# Nanobody designs against a Flavobacteriales polysaccharide deacetylase family protein

Target sequence: MKGPKSRAVWPAHIPRWFHPLLQWWWPGTQWATEASQAVHLTFDDGPHPEITPWVLDQLQAHQMTATFFVLGAAAQSHSDVIKLTIAQGHAVGGHTMNHEHGWHTDTAAYVQSAKTSMGVGHDGRSLFRPPFGKITRTQCLALLPYAQIVMWDVLSGDYAVNGNRGEEIVLRRLKRHTRPGSIVVFHDNEKCGATIKKVLPEYLLWLQQKGWTSTHLEAKVSAHD

Starting nanobody (VHH): QVQLVESGGGSVQAGGSLRLSCVASGDISSNWLLGWFRQAPGKEREGVAALEVNGRYKYYADSVKGRFTVSLDNAKNTVYLQMNSLKPEDTALYYCAAFDTLLFFESPEGLRGYWGQGTQVTVSA

Predicted complex (target, then binder):
Amino acid sequence: MKGPKSRAVWPAHIPRWFHPLLQWWWPGTQWATEASQAVHLTFDDGPHPEITPWVLDQLQAHQMTATFFVLGAAAQSHSDVIKLTIAQGHAVGGHTMNHEHGWHTDTAAYVQSAKTSMGVGHDGRSLFRPPFGKITRTQCLALLPYAQIVMWDVLSGDYAVNGNRGEEIVLRRLKRHTRPGSIVVFHDNEKCGATIKKVLPEYLLWLQQKGWTSTHLEAKVSAHD
Amino acid sequence: QVQLVESGGGSVQAGGSLRLSCVASGDISSNWLLGWFRQAPGKEREGVAALEVNGRYKYYADSVKGRFTVSLDNAKNTVYLQMNSLKPEDTALYYCAAFDTLLFFESPEGLRGYWGQGTQVTVSA
């Protein structure tokens, strides 16, 4: 299989004019919302025993809520962090048990891992984000009865920081692409902790300067009901 | 290694029809999406119509449903856009695009795809 050939003119986020095609390809997926004065901060790969509570403190200081897509294994190890997250008004969704790649996992195993990771806070349907953004159309359709599948339109890039100016690049990217209704991705894991500790406080202040807050996402009933 | 060449653009009066063609060369497989996008002066690009290679389902933007039809001739590696009942609002530069869905989101730099040079469609009142 040939490697990618990119002559893409796309920015470092997923443009909203592309979302309808993505929703056609992956039915029921959510890439942004219609909010007019809020964004939706999301954090993948937690809970982390120190980084996640630090993120919670930042959000509380700005009276914001967010959505945390947790690995089931980490949630089992740090249930106290999950309880704190929920108690402070945030949403918790699943991110599979062990960060499984959808294209390398058969559909039955993937769906079971996803459902098991979504066990927290379930009342009908729960929130789910595919690790790596990788989900087959078959896996997507199989999860629709159980999950609101949440993707994104603004990827911070906190996992790809190199060199002395990486945090500045992350922050500039966030400020350039964030708009009302954006679903924004960070990672509250060990790898990204140093980056988000530098970026998140300034980003939250910038959101407030724009007159915007962050609210958690809510699971919706599938359009196929 | 994938090249896209559009043709069939031109000027037409409102209510008229045009058929755009996009010849794809290179290695296209069943995991690919082929489609048409457009950009009018002063507006953001928008998706118009798309299909999956060897798939059953087609995408159409709400603004063109019932008027436009996308199709693929596998023998010629050519994707078509039949545009009927054209309106002045359809005036735009139309691009053919191809995306390998296995490479979606492979880079924090953005979505990867192959694009044609575009063909102009002008619809006069």

The target is a polysaccharide deacetylase family protein from Flavobacteriales, possibly a single domain. The site centres on its helical residues W17, F18, L21, L22, W24 and W25, flanked by a strand running from R7 to W10 and loops bearing W26, W103 and K134. Numbering is sequential along each chain and follows no antibody scheme. All structures are modelled, and every verdict on binding is computed from them rather than measured.

## CDR3 and the aromatic surface

The first design combines two CDR3 swaps, L102F and Y114E. L102 rests against target W103, while Y114 grazes target K5. The pair is predicted to be neutral, so the start remains the parent, the running best on which swaps are made. F102 only brushes W103 and E114 has no stable partner, suggesting that neither original contact contributes much here.

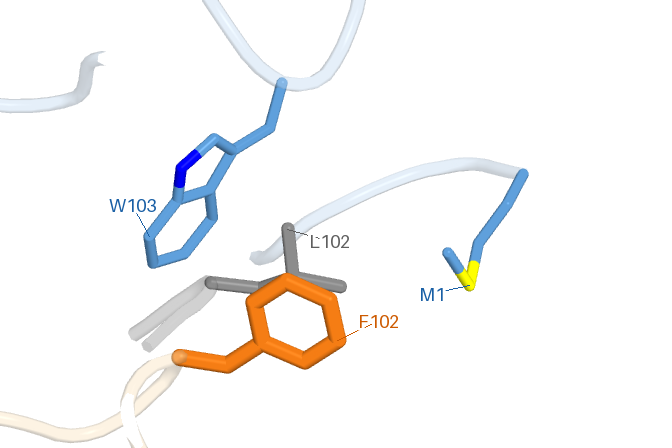
L102F beside target M1 and W103, with the old side chain gray, the new one orange and target residues blue. In every panel, a dashed line is a polar contact in that particular model; the text goes by what most predictions agree on, which may be fewer bonds.

Next come T101P, F105G, E109G and R112L, all in CDR3. T101 lies on target W25 and F105 on target I14, L22, W26 and W31, while E109 and R112 skim the strand region. Computed binding goes up, and all four swaps carry forward. In a shifted pose, P101 keeps W25, the glycines touch little, and L112 meets target W10, P11 and F18. Leucine plausibly suits that nonpolar patch better than arginine, though no swap can be credited alone.

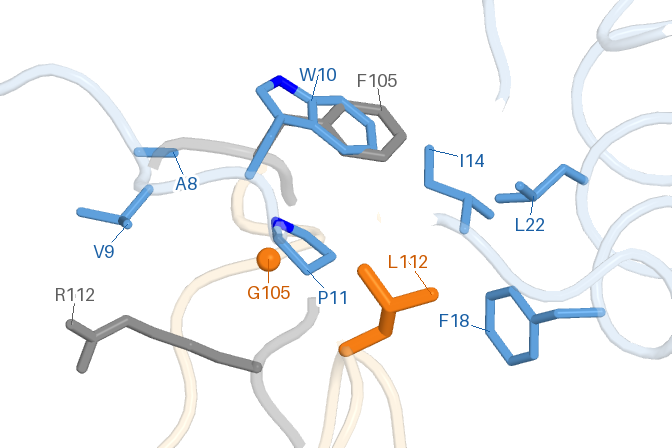
F105G and R112L among target W10, P11, I14, F18 and L22.

## The helical patch and its edges

L33Y in CDR1 and Y57E in CDR2 replace two residues touching target W24 and W25; Y57 also reaches target R137. This is a far poorer predicted binder. Y33 retains both tryptophans, while E57 gives them up and forms a salt bridge with R137. The charge pair may not repay the lost aromatic packing, or Y33 may be too bulky.

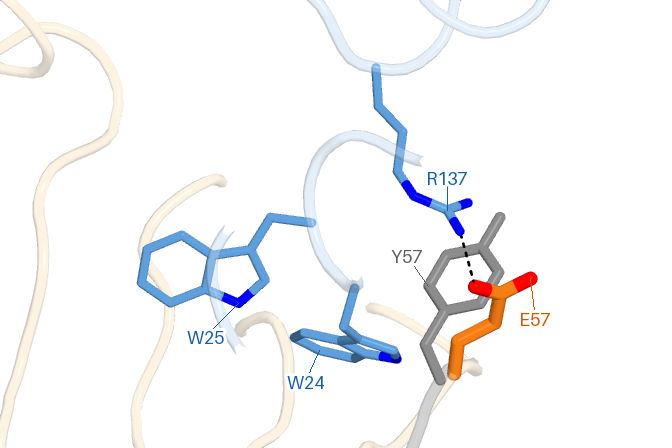
Y57E with target W24, W25 and R137.

Another design joins CDR2 swap Y59K to F104P, G105L and E106V in CDR3. Y59 leans on target W24. F104 nestles among target W10, F18, L22 and W26 and has a backbone hydrogen bond to K134, whereas G105 and E106 touch only lightly. Computed binding drops sharply. K59 still meets W24, but the pose moves and P104 disengages, probably because proline has neither an aromatic ring nor a backbone NH.

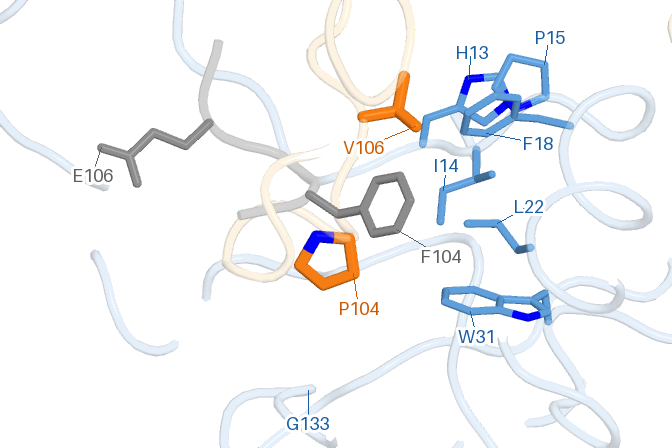
F104P and E106V near target I14, F18, L22 and W31.

In CDR3, F99L and L103Y alter a ring seated on target F18 and L21 and a leucine grazing target W103 and K134. Together they are predicted to be deleterious. L99 keeps only F18, and Y103 finds no lasting contact. Leucine may be too small to fill the space at 99.

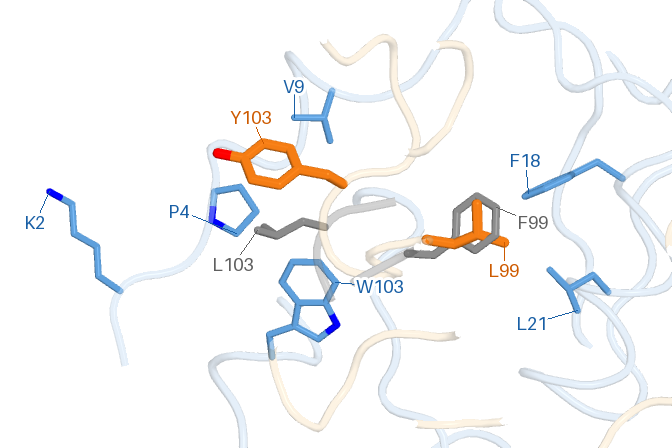
F99L and L103Y with target F18, L21 and W103.

Y59Q removes the ring lying against target W24, while E106D shortens a side chain that brushes target A8 and V9. Predicted binding falls steeply. The model settles on no reliable arrangement, so contacts cannot explain the result.

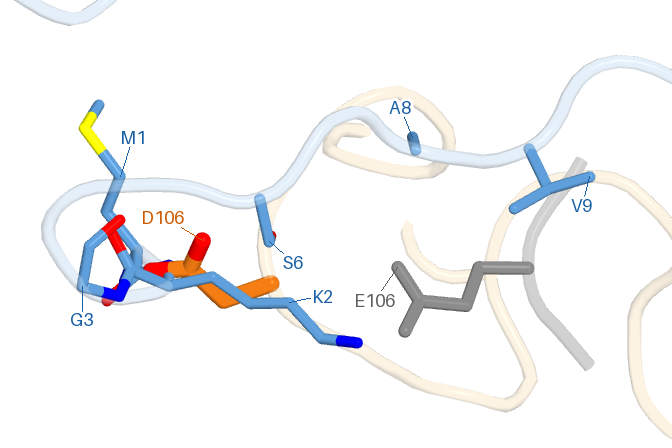
E106D laid onto the parent's pose, near target S6, A8 and V9.

## The K134 loop and the neighbouring aromatics

K58T changes a CDR2 residue with a backbone hydrogen bond to target W24, and L102S changes the leucine on target W103. The pair is predicted to boost binding, and this design becomes the parent. Both contacts survive, and S102 adds a backbone hydrogen bond to target K134. The pose shifts, with F104 reaching target W31 and W152 and E106 settling against target F132, W152 and L155. The smaller serine may let CDR3 reseat, although T58 could contribute.

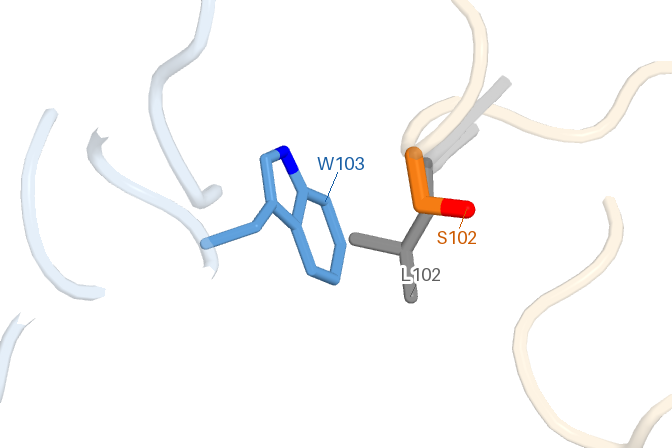
L102S next to target W103.

F99I and E106T follow. F99 contacts target F18 and L21. E106, though close to the like-charged target D44, now supplements its packing with hydrogen bonds to target F132, Y159 and H187. The swaps are predicted to be strongly deleterious. I99 loses L21, and T106 trades the whole network for a hydrogen bond to target K134. Both replacements may simply lack the reach.

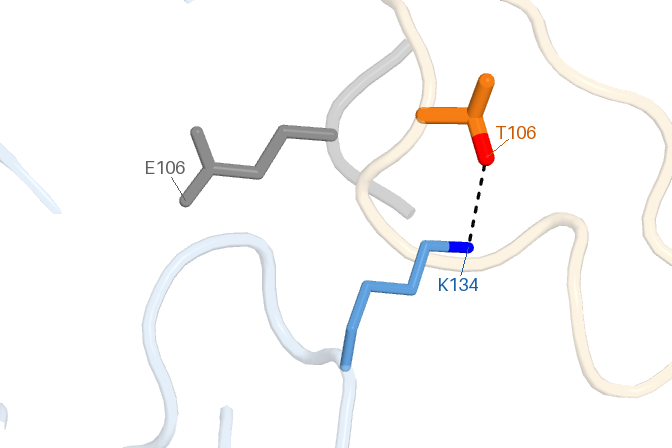
E106T and target K134, with the parent laid onto the new pose.

F99I also appears with Y57W, F104W and G110L. In the parent, F99 lies on target F18 and L21, Y57 on target W24 and R137, and F104 on target I14, W26, W31 and W152; G110 skims target V9 and P11. Computed binding goes down substantially. W57 adds target W25 and L110 bonds to the backbone of target W10, but I99 again loses L21, and W104 leaves W31 and W152 for the helical patch. The added contacts apparently cannot replace those surrendered.

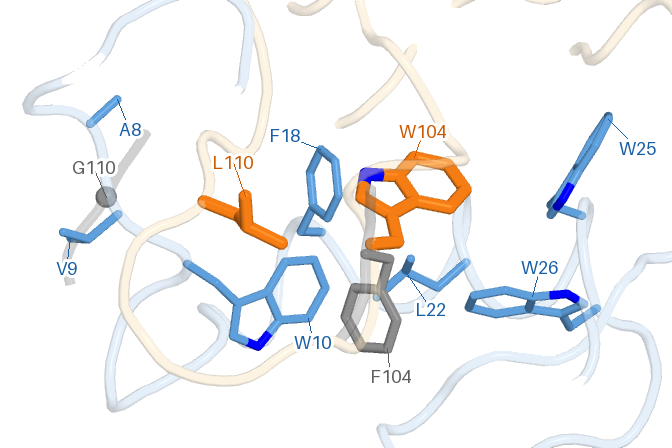
F104W and G110L among target W10, F18, L22, W25 and W26.

Y59R replaces the tyrosine on target W24, and P108V a CDR3 proline just touching target Y159. The result is a much poorer predicted binder. V108 has no steady partner, and R59 keeps W24 but sits near target R137. Repulsion may add to the cost of losing the ring, though designs with other residues at 59 also fare badly.

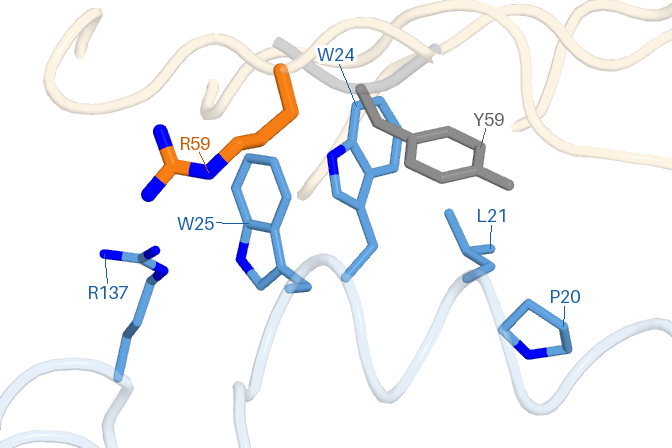
Y59R with target P20, L21, W24, W25 and R137.

A50V, at a CDR2 contact with target W24, comes with S102N, E106S and G110P. S102 engages target W103 and K134, E106 holds its network around target F132, and G110 grazes the strand. The set is predicted to diminish binding. V50 gains target L21, but N102 loses the K134 bond, P110 is out of contact, and S106 bonds only to K134. As with threonine, a short side chain at 106 seems unable to stand in for glutamate.

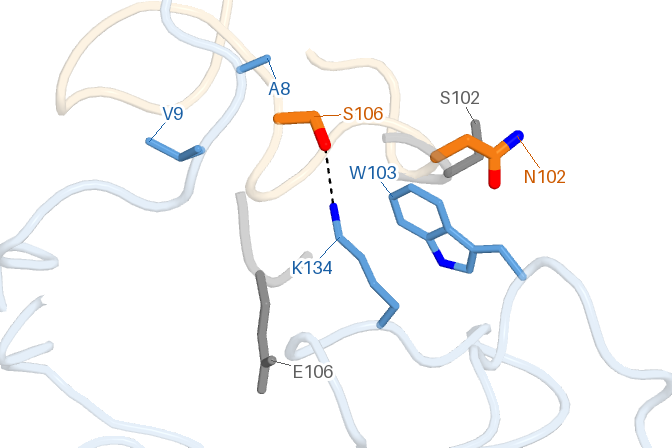
E106S and S102N near target A8, V9, W103 and K134, with the parent laid onto the new pose.

## The target strand

Y114P, late in CDR3, is paired with F99I. Y114 now covers target R7 and A8, while F99 sits on target F18 and L21. Computed binding falls a long way. P114 leaves the strand, I99 holds only F18, and F104 slips off target W31 and W152. Either lost ring could be responsible for the altered pose.

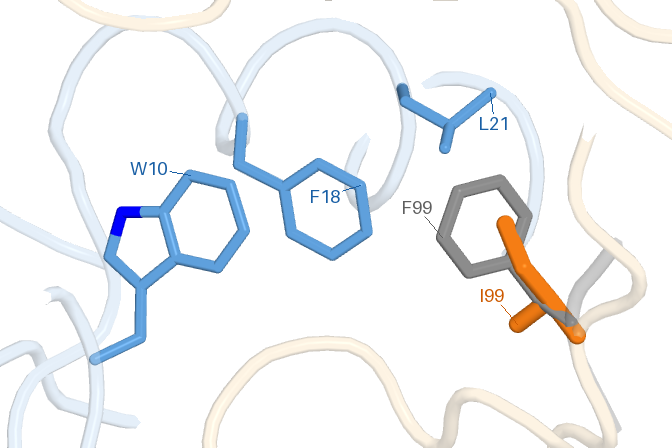
F99I beside target W10, F18 and L21.

P108D and G113S change two CDR3 residues with little contact: P108 brushes target Y159, and G113 has no regular partner. They are predicted to be beneficial, and both enter the parent. D108 forms a salt bridge with target K134, S113 pairs backbone to backbone with target A8, and the unchanged L111 does likewise with target W10. Charge complementarity and better alignment along the strand are both plausible causes.

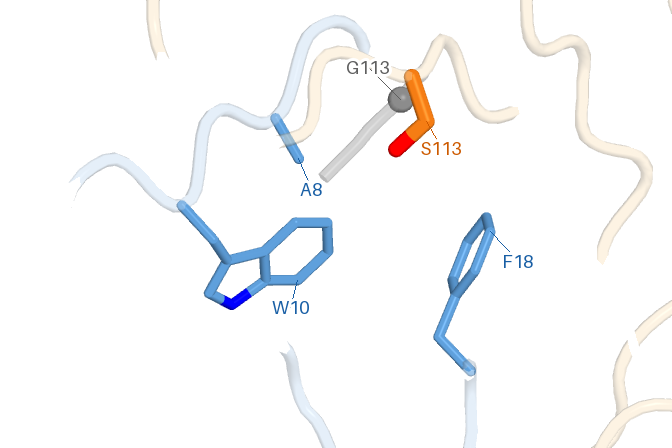
G113S with target A8, W10 and F18.

G109A and G110E add side chains to CDR3 glycines that lightly touch target W10 and P11. Computed binding goes down. E110 rests on target V9, but A109 makes no stable contact and L111 loses its backbone bond to W10. The glycines may permit a turn that lines up the following residues.

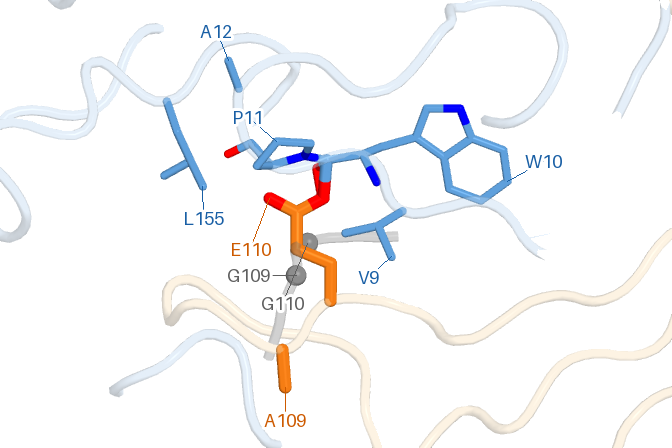
G109A and G110E near target V9, W10, P11, A12 and L155.

With L103I and Y114K, the outgoing leucine grazes target K134 and the tyrosine lies against target R7. This design is a poorer predicted binder. I103 gains a backbone hydrogen bond to K134, yet K114 merely brushes target S6, and L111 loses its bond to target W10. An aromatic ring probably suits R7 better than another positive charge.

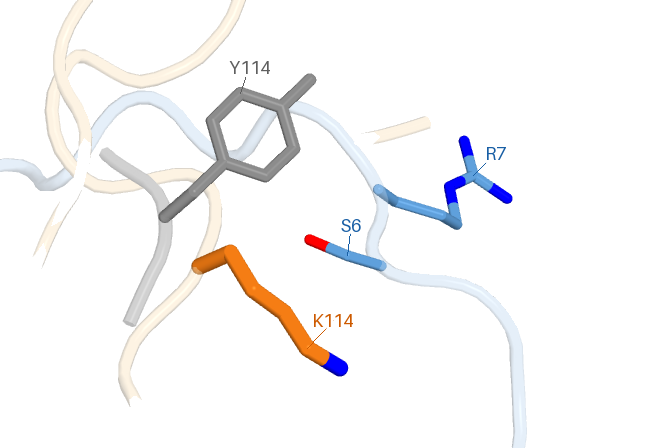
Y114K beside target S6 and R7.

## Around target W24 and W103

Y59E, P101L, S102R and L103Y are made together. Y59 contacts target W24, P101 target W25 and W26, and S102 target W103 and K134, which L103 also skims. They are predicted to diminish binding greatly. L101 keeps its partners, but E59 leaves W24, R102 leaves W103 and Y103 is unengaged. L33 and T58 also lose W24, so release of that tryptophan is a likely factor.

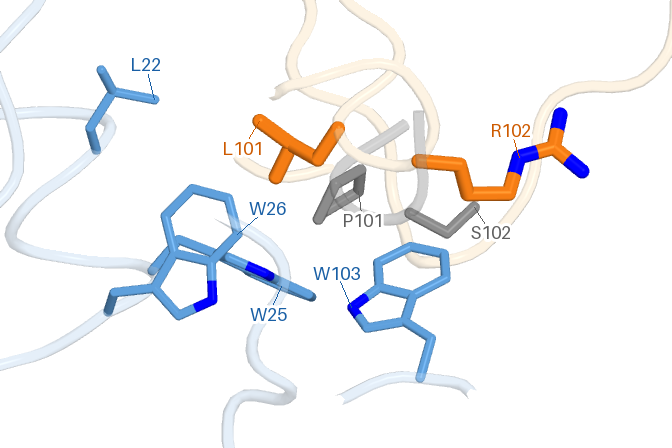
P101L and S102R with target L22, W25, W26 and W103.

Y59N and S102L revisit the ring on target W24 and the serine at target W103 and K134. Computed binding is far lower. Both new residues retain those partners, so their own contacts do not explain the drop. Losses elsewhere, such as F99 from target W26 and L111 from target I14, may reflect a looser fit.

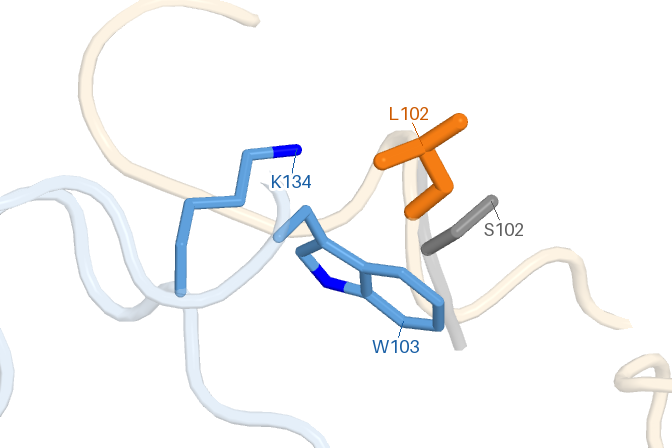
S102L with target W103 and K134.

## The whole interface

The best design carries K58T, T101P, L102S, F105G, P108D, E109G, R112L and G113S. It is a far better predicted binder than the start, and its interface is modelled with confidence.

Final sequence: QVQLVESGGGSVQAGGSLRLSCVASGDISSNWLLGWFRQAPGKEREGVAALEVNGRYTYYADSVKGRFTVSLDNAKNTVYLQMNSLKPEDTALYYCAAFDPSLFGESDGGLLSYWGQGTQVTVSA

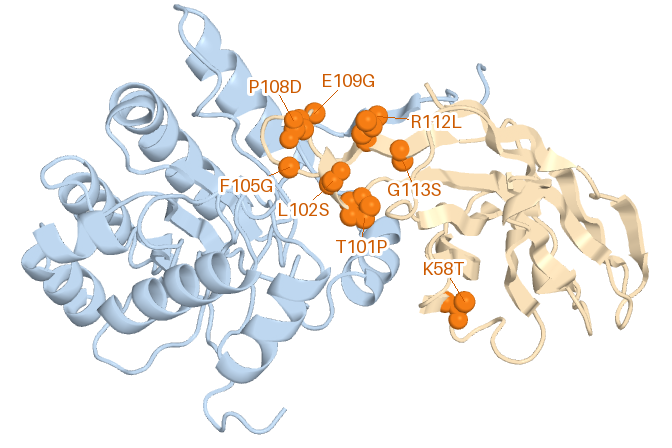
The final complex, with the target pale blue, the binder pale orange and side chains that differ from the start as orange spheres.

The predictions favor aromatic and nonpolar cover for the target's helical patch, supplied by binder L33, Y57, Y59, F99 and P101 and framework residues F37 and W115. In CDR3, they favor phenylalanine at 104 against target W26, W31 and W152, a small serine at 102, glutamate at 106 reaching target F132 and Y159, and aspartate at 108 opposite target K134. Glycines at 109 and 110 lead into a stretch where L111, S113 and W115 form backbone hydrogen bonds with target W10, A8 and S6.

Because swaps always come in groups, each positional preference is an inference. The most consistent warnings are against polar or charged replacements for Y59, aliphatic replacements for F99 and shorter side chains at 106. The predictions also discourage replacing Y57 or F104 and, once CDR3 lies along the target strand, giving up Y114 or the glycine pair.